A review of nanobody designs against ribosomal protein L22

The starting design was a nanobody modelled against 60S ribosomal protein L22 from Candidatus Lokiarchaeota archaeon, which it held mainly through CDR3. Structures and the effects of sequence changes were all computed, never measured.

Target sequence: MSETKTITINIKASGTTSKWKDEYTNDLMRSISEMLPHVDVNRKGNELELTAPANFSNRTIKLRIKKFLHQKGLKDKFRPVSYRADDKIGYMVIEKKIIELSYY

Starting nanobody, numbered sequentially rather than by an antibody scheme: QVQLQESGGGLVQPGGSLRLSCAASGSTRPFLLMGWYRQDPGKGRELVALIDLYGDPDYAGSVKGRFTISRDNAKNTVYLEMSSLKPEDTAVYYCNAILEISEDEVEAFWGQGTQVTVSS

A model of the two together, with the target as the first chain:
Amino acid sequence: MSETKTITINIKASGTTSKWKDEYTNDLMRSISEMLPHVDVNRKGNELELTAPANFSNRTIKLRIKKFLHQKGLKDKFRPVSYRADDKIGYMVIEKKIIELSYY
Amino acid sequence: QVQLQESGGGLVQPGGSLRLSCAASGSTRPFLLMGWYRQDPGKGRELVALIDLYGDPDYAGSVKGRFTISRDNAKNTVYLEMSSLKPEDTAVYYCNAILEISEDEVEAFWGQGTQVTVSS
């Protein structure tokens, strides 16, 4: 029996701006499905639930998210960060802040 | 350890109002995001409202105009003012808080849930 794992991409966990259109989530889901054929993707509200082989590199997901953001012209507005919650692991797409002194 | 304590749920008539509160403890830093999700039995949790560190809210379409989220960063507490409640708002409401562990990592915490029932 092939072992699988679940990776979560959490969207809309950042701020109140309307810069992330709902259609972008569906576009991201399509991008993952097309470019990563061993990964099944289901949308559950503000999350994408990815089912992948247990030996699949999670970093590949992060890189796909970054490439998607670049292709949509969103890389200056959003970034993926590592995400964990209870038994979920994966990435959260959060809004970049223009200036935050605690980060410099 | 981070702990979230929810309060304010209960039974209310359609058209009524409730105020949910969630106090977070165990962190000396404000949370990046706080919010509320809700869940019907047998279904996944759905987003209701979020509020960021700067006080900017975001709402699910089904509650926009009826619910108001706010936070008190000094108390690490998030509030949900619910008005014009409908039977379809019946659910267990979960508090959610997102802590920034580092520039590239966040951790999410959940409360135990509080029941909101809208019924005549």
């Amino acid at each position: 029996m092939s072992e699988t794992k679940t990776i979560t991409i959490n969207i809309k966990a950042s701020g109140t701006t309307s810069k992330w259109k709902d259609e972008y989530t569906n576009d991201l889901m399509r991008s993952i499905s097309e470019m990563l054929p061993h990964v099944d993707v289901n949308r559950k509200g503000n999350e994408l639930e990815l089912t992948a082989p247990a030996n699949f590199s999670n970093r590949t997901i992060k890189l796909r998210i970054k490439k998607f953001l670049h292709q949509k012209g969103l890389k200056d507005k959003f970034r993926p960060v590592s995400y964990r919650a209870d038994d979920k692991i994966g990435y959260m797409v959060i809004e970049k802040k223009i200036i935050e002194l605690s980060y410099y | 350890q981070v702990q979230l304590q929810e309060s304010g749920g209960g039974l209310v008539q359609p058209g009524g109002s409730l105020r949910l509160s969630c106090a977070a403890s165990g962190s000396t830093r404000p949370f990046l995001l706080m919010g509320w999700y809700r869940q019907d039995p047998g279904k996944g949790r759905e987003l209701v409202a979020l509020i960021d560190l700067y006080g900017d809210p975001d709402y699910a379409g089904s509650v926009k105009g009826r619910f108001t989220i706010s936070r008190d960063n000094a108390k690490n507490t998030v509030y949900l003012e619910m008005s014009s409640l409908k039977p379809e708002d019946t659910a267990v409401y979960y508090c959610n808080a997102i802590l920034e562990i580092s520039e590239d990592e966040v951790e999410a915490f959940w409360g135990q849930g509080t029941q909101v029932t809208v019924s005549s």

CDR3 lay along a target strand, with the backbones of D104, V106 and A108 hydrogen bonding to the target's S82 and R84. V106 rested against the target's V81, Y83 and M92, flanked by salt bridges from D104 to R79 and from E105 to R84. The binder's I98 touched the target's M92, its E100 met Y103, and L50 in CDR2 leaned on K12. Each mutant was made from and compared with the best design so far, the incumbent. All replacements were in the binder.

The model suggested that Y54H, E103D, V106I and E107Q together left affinity far lower than before. No reliable pose emerged. V106 had occupied the target's hydrophobic patch and E107 had lain against its R84, but no one replacement could be blamed.

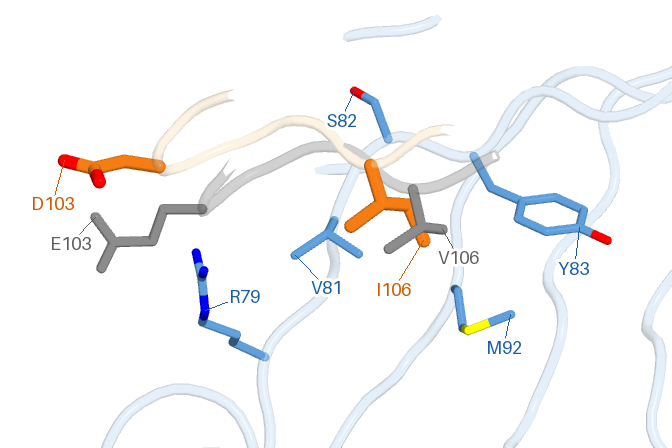
V106I and E103D near the target's R79, V81, Y83 and M92, with old side chains gray, new ones orange and target residues blue. Dashes in these pictures mark polar contacts in a single prediction; the text goes by what most predictions agree on, which may be fewer bonds.

The P57I, D58N and V106H mutant was predicted to bind much less strongly, and could not be placed with confidence. The two CDR2 positions had made little or no contact, so suspicion fell on the larger, polar histidine at 106.

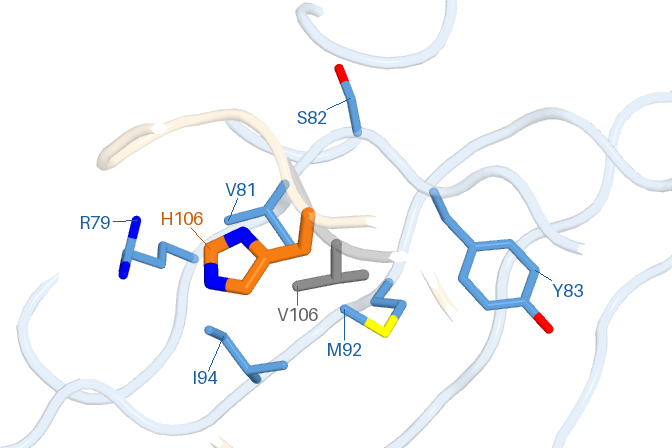
V106H with the target's V81, S82, Y83 and M92.

After V106D alone, predicted affinity was far lower. Again there was no trustworthy pose. Valine had covered the target's V81, Y83 and M92, and burying a carboxylate there would presumably cost its hydration with little in return.

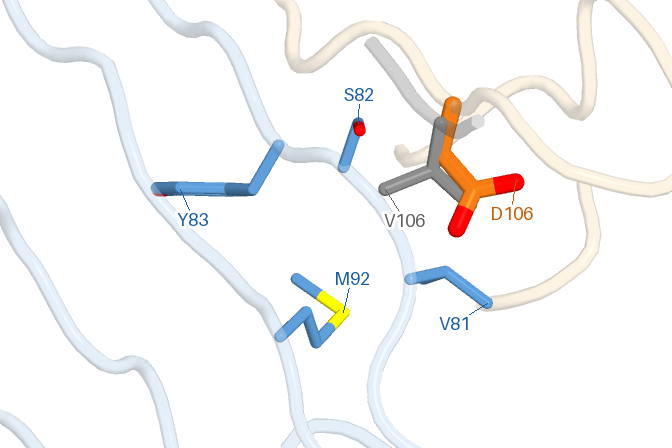
V106D, laid onto the earlier pose, beside the target's V81, Y83 and M92.

The computed outcome of L33P, Y54H, P57G and E103Y was no real change in binding, and the incumbent stayed. The first three positions had no steady contact before or after. Tyrosine at 103 kept the backbone hydrogen bond to the target's R79 and also lay against it, so that position seemed not to need an acid.

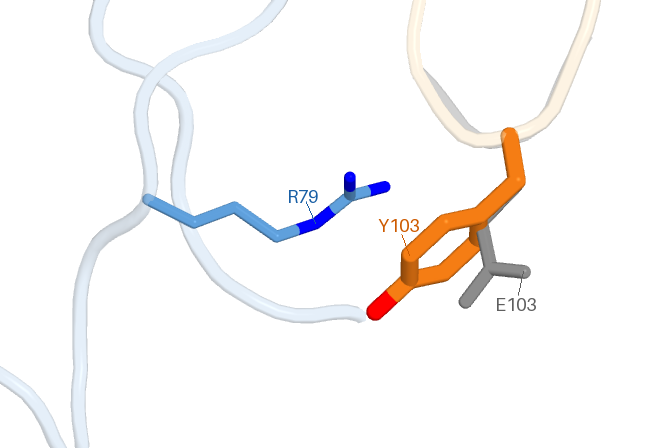
E103Y next to the target's R79.

The model suggested that L33I, D56P and E107D lowered affinity. Of the original residues only E107 had steadily touched the target, at R84. Aspartate has a shorter reach and proline constrains a loop, but with the pose uncertain neither explanation could be checked.

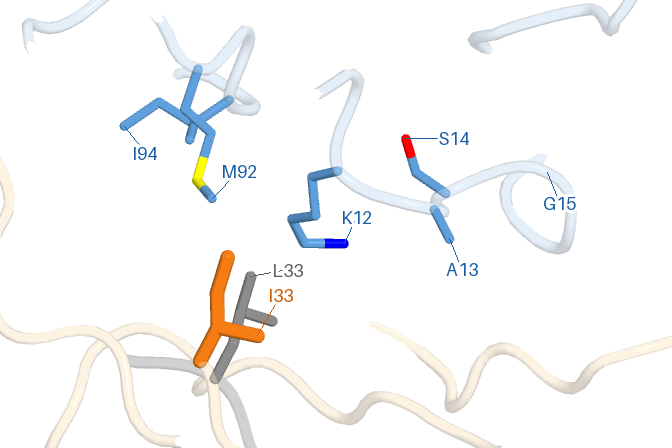
L33I near the target's K12, M92 and I94.

The I98V mutant was predicted to bind much more strongly, and became the incumbent. Valine, one carbon smaller, kept the contact with the target's M92 and added K12. The binder's E100 lost its hydrogen bond to the target's Y103 and came to rest on I99. The smaller side chain may have let the nanobody seat more closely, since this model also showed CDR1 and CDR2 contacts absent at the start.

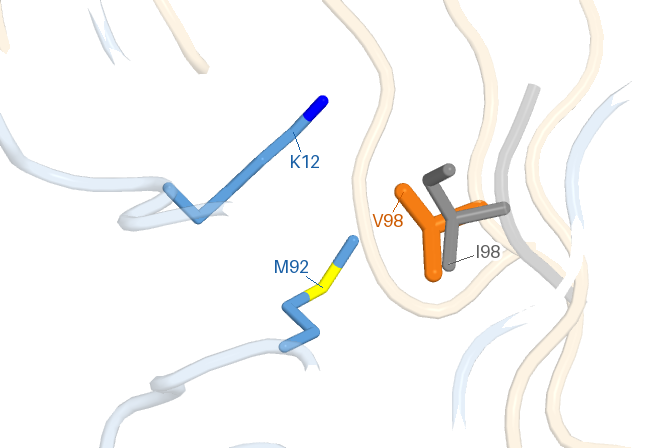
I98V with the target's K12 and M92.

After L50Q, D104V, V106F and A108V, expected affinity was far lower. The model found no dependable pose. The set removed D104's salt bridges, now to both K62 and R79 of the target, and enlarged two side chains on the paired strand, giving several plausible causes.

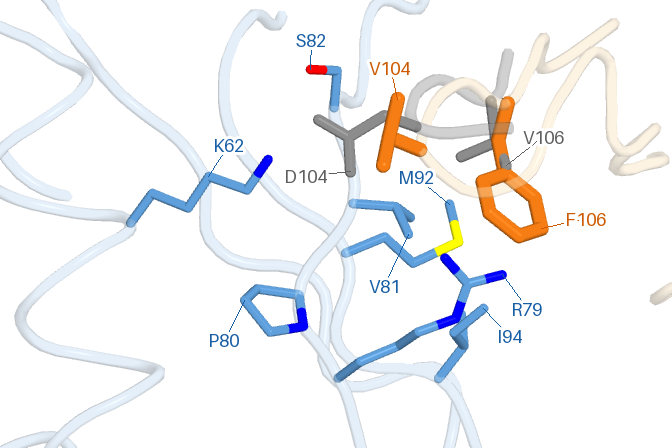
V106F and D104V near the target's K62, R79, V81 and M92.

The predicted outcome of V106Y was a large loss of binding. Tyrosine kept the backbone bonds to the target's S82 and R84 and still touched V81 and M92, but no longer Y83. Farther off, the binder's L33, Y37 and L47 each lost a contact. The ring was probably too bulky to let the rest of the interface settle.

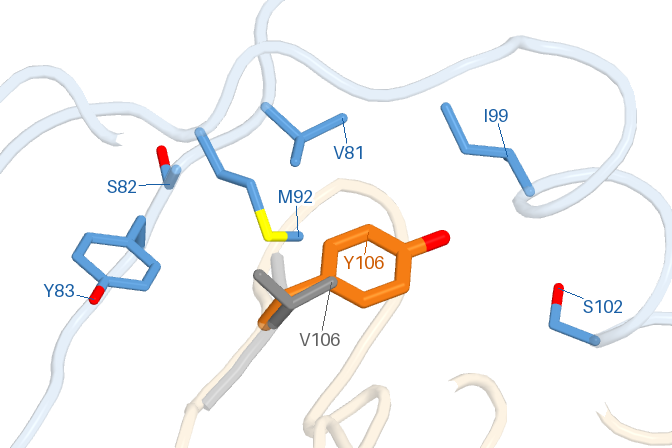
V106Y with the target's V81, S82, Y83 and M92.

The model suggested that D58S, Y59N and N96W left affinity lower than before. The pose shifted. D58's hydrogen bonds to the target's T16 and S18 gave way to serine contacts with A13 and S14, and position 59 let go of T17. Tryptophan reached the target's M92 but gave up N96's hydrogen bond to K12. The added packing apparently did not repay the lost polar bonds.

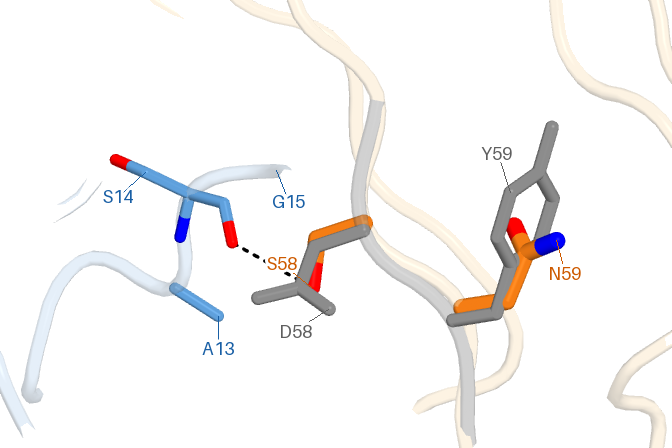
D58S and Y59N beside the target's A13, S14 and G15, with the old binder laid onto the new pose.

The N96M, D104Y and V106P mutant was expected to bind far less strongly. It docked differently, with positions 104 and 106 leaving the target's S82 and R84 for contacts around K12, and methionine at 96 moving to I99. Proline has no backbone NH to donate, which would be likely to break the strand pairing, though D104's salt bridges also went.

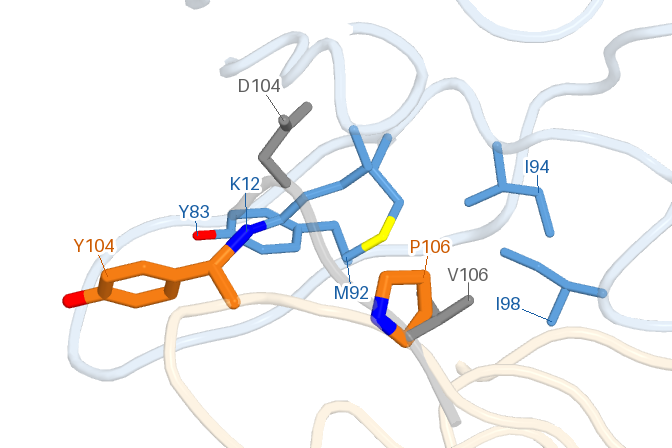
V106P and D104Y near the target's K12, M92 and I98, with the old binder laid onto the new pose.

After L33F, L50I and Y54F, modelled affinity was far lower. Yet each kept its target partners: K12, I94 and I98 for position 33, K12 for 50, and L101 for 54. The binder's L47 and D58 lost touch with the target's T16, but the contacts hardly explained so large a drop.

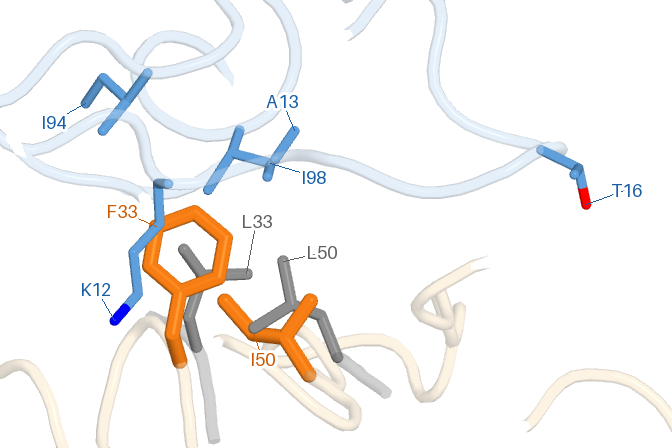
L33F and L50I with the target's K12, I94 and I98.

The predicted outcome of D52S, Y59H and A108D was a loss of binding. Aspartate at 108 gained a salt bridge to the target's K12 and a hydrogen bond to Y83. Against that, D52's salt bridge to the target's K97 and Y59's backbone bonds to T17 disappeared. Those losses, or the cost of crowding a charge against the target's M92, may have outweighed the gains.

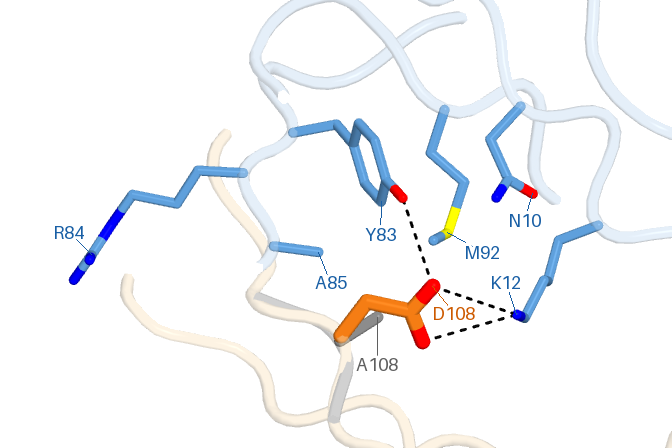
A108D among the target's K12, Y83, R84 and M92.

The model suggested that L32K, G55R and E100Q raised affinity, and all three were carried forward. Lysine at 32 traded leucine's contact with the target's I98 for a salt bridge to the target's E100. Glutamine stayed on the target's I99 and added a hydrogen bond to the backbone of that same glutamate, while R55 made no steady contact. Removing an acid and adding a base near an acidic target residue was a plausible reason, though no replacement was tested alone.

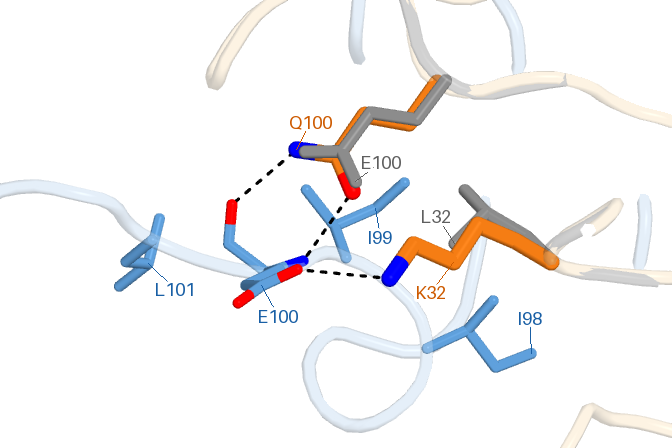
E100Q and L32K with the target's I98, I99, E100 and L101.

The K32I, V98M and D104W mutant was predicted to bind much less strongly. Methionine still touched the target's M92, and tryptophan kept the backbone bond to S82. However, the salt bridges from K32 to the target's E100 and from D104 to its K62 and R79 were gone, and hydrophobic contact seemed a poor substitute.

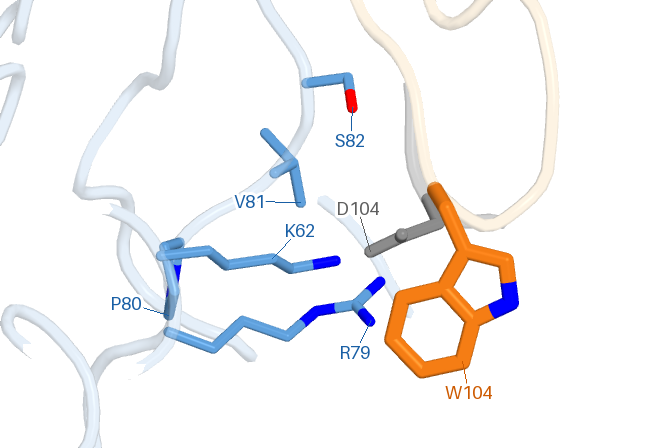
D104W near the target's K62, R79 and S82.

After D52R, P57G, Y59L and N96Y, predicted affinity was far lower. Arginine found the target's E95, but the pose shifted, and the binder's K32 lost its salt bridge and ended up near the like-charged K97. Tyrosine at 96 only grazed the surface where asparagine had hydrogen bonded to the target's K12.

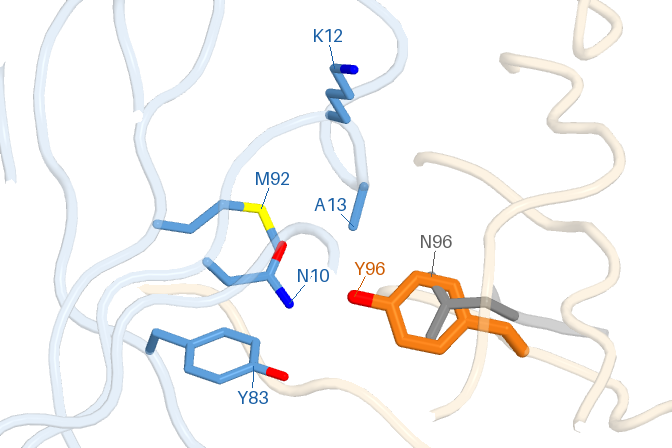
N96Y near the target's N10, K12, Y83 and M92.

The computed outcome of L50R was a loss of binding. Arginine still lay on the target's K12 and added a hydrogen bond to the backbone of I11. But the pose moved, separating the binder's N96 from K12 and its L33 from the target's I94 and I98. A long, positive side chain probably fitted poorly beside that lysine.

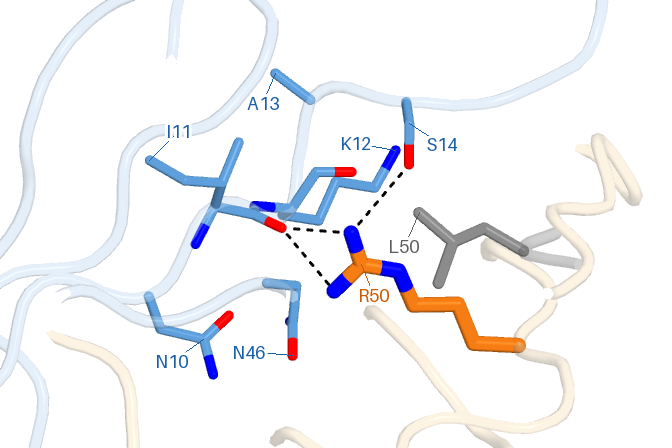
L50R with the target's I11 and K12.

The model suggested that P57A, N96R and E103R left affinity lower. Arginine at 96 bonded to the target's Y83 instead of K12. Arginine at 103 kept the backbone bond to the target's R79 and added a hydrogen bond to the backbone of L101, while position 57 stayed out of contact. Losing the K12 bond was a possible cause, as it had been whenever N96 was replaced.

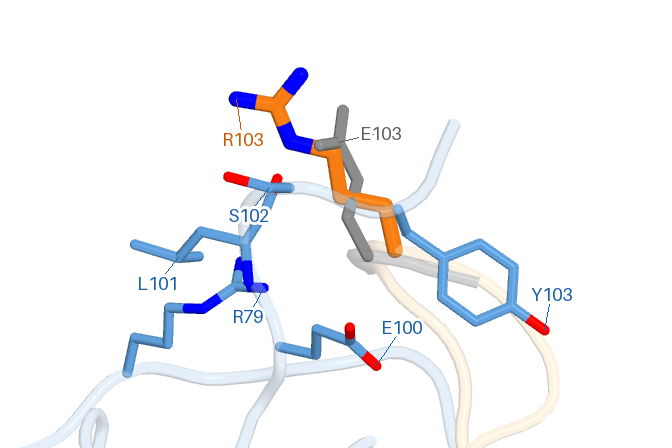
E103R near the target's R79, L101 and Y103.

The L33I, S102T, E103R and A108G mutant was predicted to bind more strongly, and became the incumbent. Isoleucine kept the contacts with the target's K12, I94 and I98, and threonine just brushed Y103. Positions 103 and 108 retained their backbone bonds to the target's R79 and R84, while D104 lost its bridge to K62. These contacts did not explain the gain. L33I and E103R had each appeared in a mutant with weaker predicted binding, a reminder that a grouped result says little about any one member.

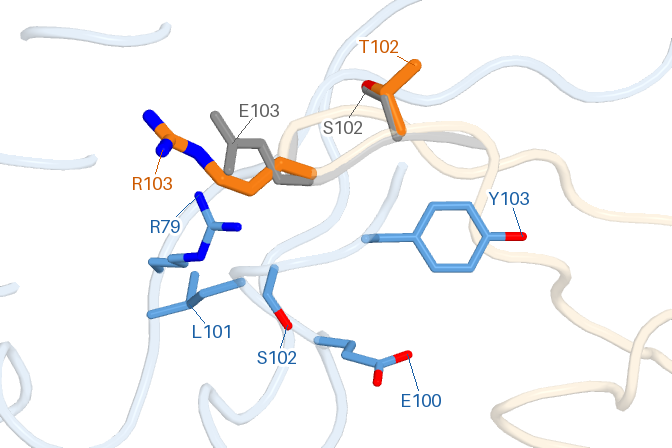
E103R and S102T near the target's R79, L101 and Y103.

That mutant was the best overall, with a confidently modelled interface and much stronger predicted binding than the start. It carried L32K, L33I, G55R, I98V, E100Q, S102T, E103R and A108G.

Final sequence: QVQLQESGGGLVQPGGSLRLSCAASGSTRPFKIMGWYRQDPGKGRELVALIDLYRDPDYAGSVKGRFTISRDNAKNTVYLEMSSLKPEDTAVYYCNAVLQITRDEVEGFWGQGTQVTVSS

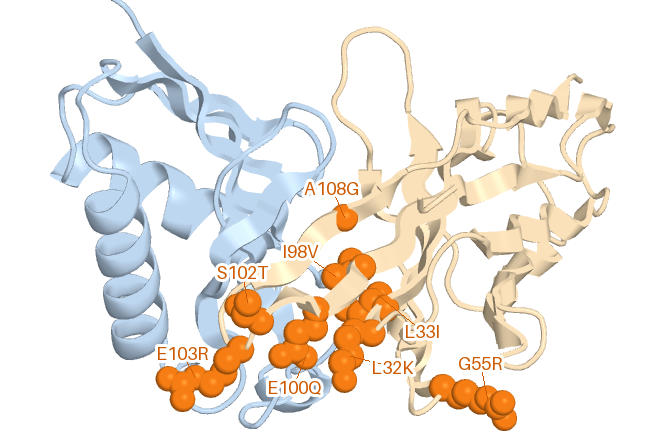
The final complex, with the target pale blue, the binder pale orange and side chains that differ from the start as orange spheres.

The predictions favor a binder whose CDR3 backbone pairs with the target's S82 and R84, with valine at 106 against V81, Y83 and M92. Valine at 98, also on M92, was the only replacement predicted to help by itself. The best model flanked this core with acids, D104 facing the target's R79 and E105 and E107 facing R84. It surrounded the target's K12 with aliphatic I33 and L50 and with hydrogen bonds from N96 and Y37. On evidence from grouped replacements, the predictions also favor lysine at 32 and glutamine at 100 by the target's E100, aspartate at 52 by K97, and keeping D58 and Y59 against the target loop around S14 and T16.

They argue most directly against an acid or an aromatic ring at 106 and arginine at 50. Less certainly, they disfavor proline in the paired strand, removing the charge at 104, and larger side chains at 96.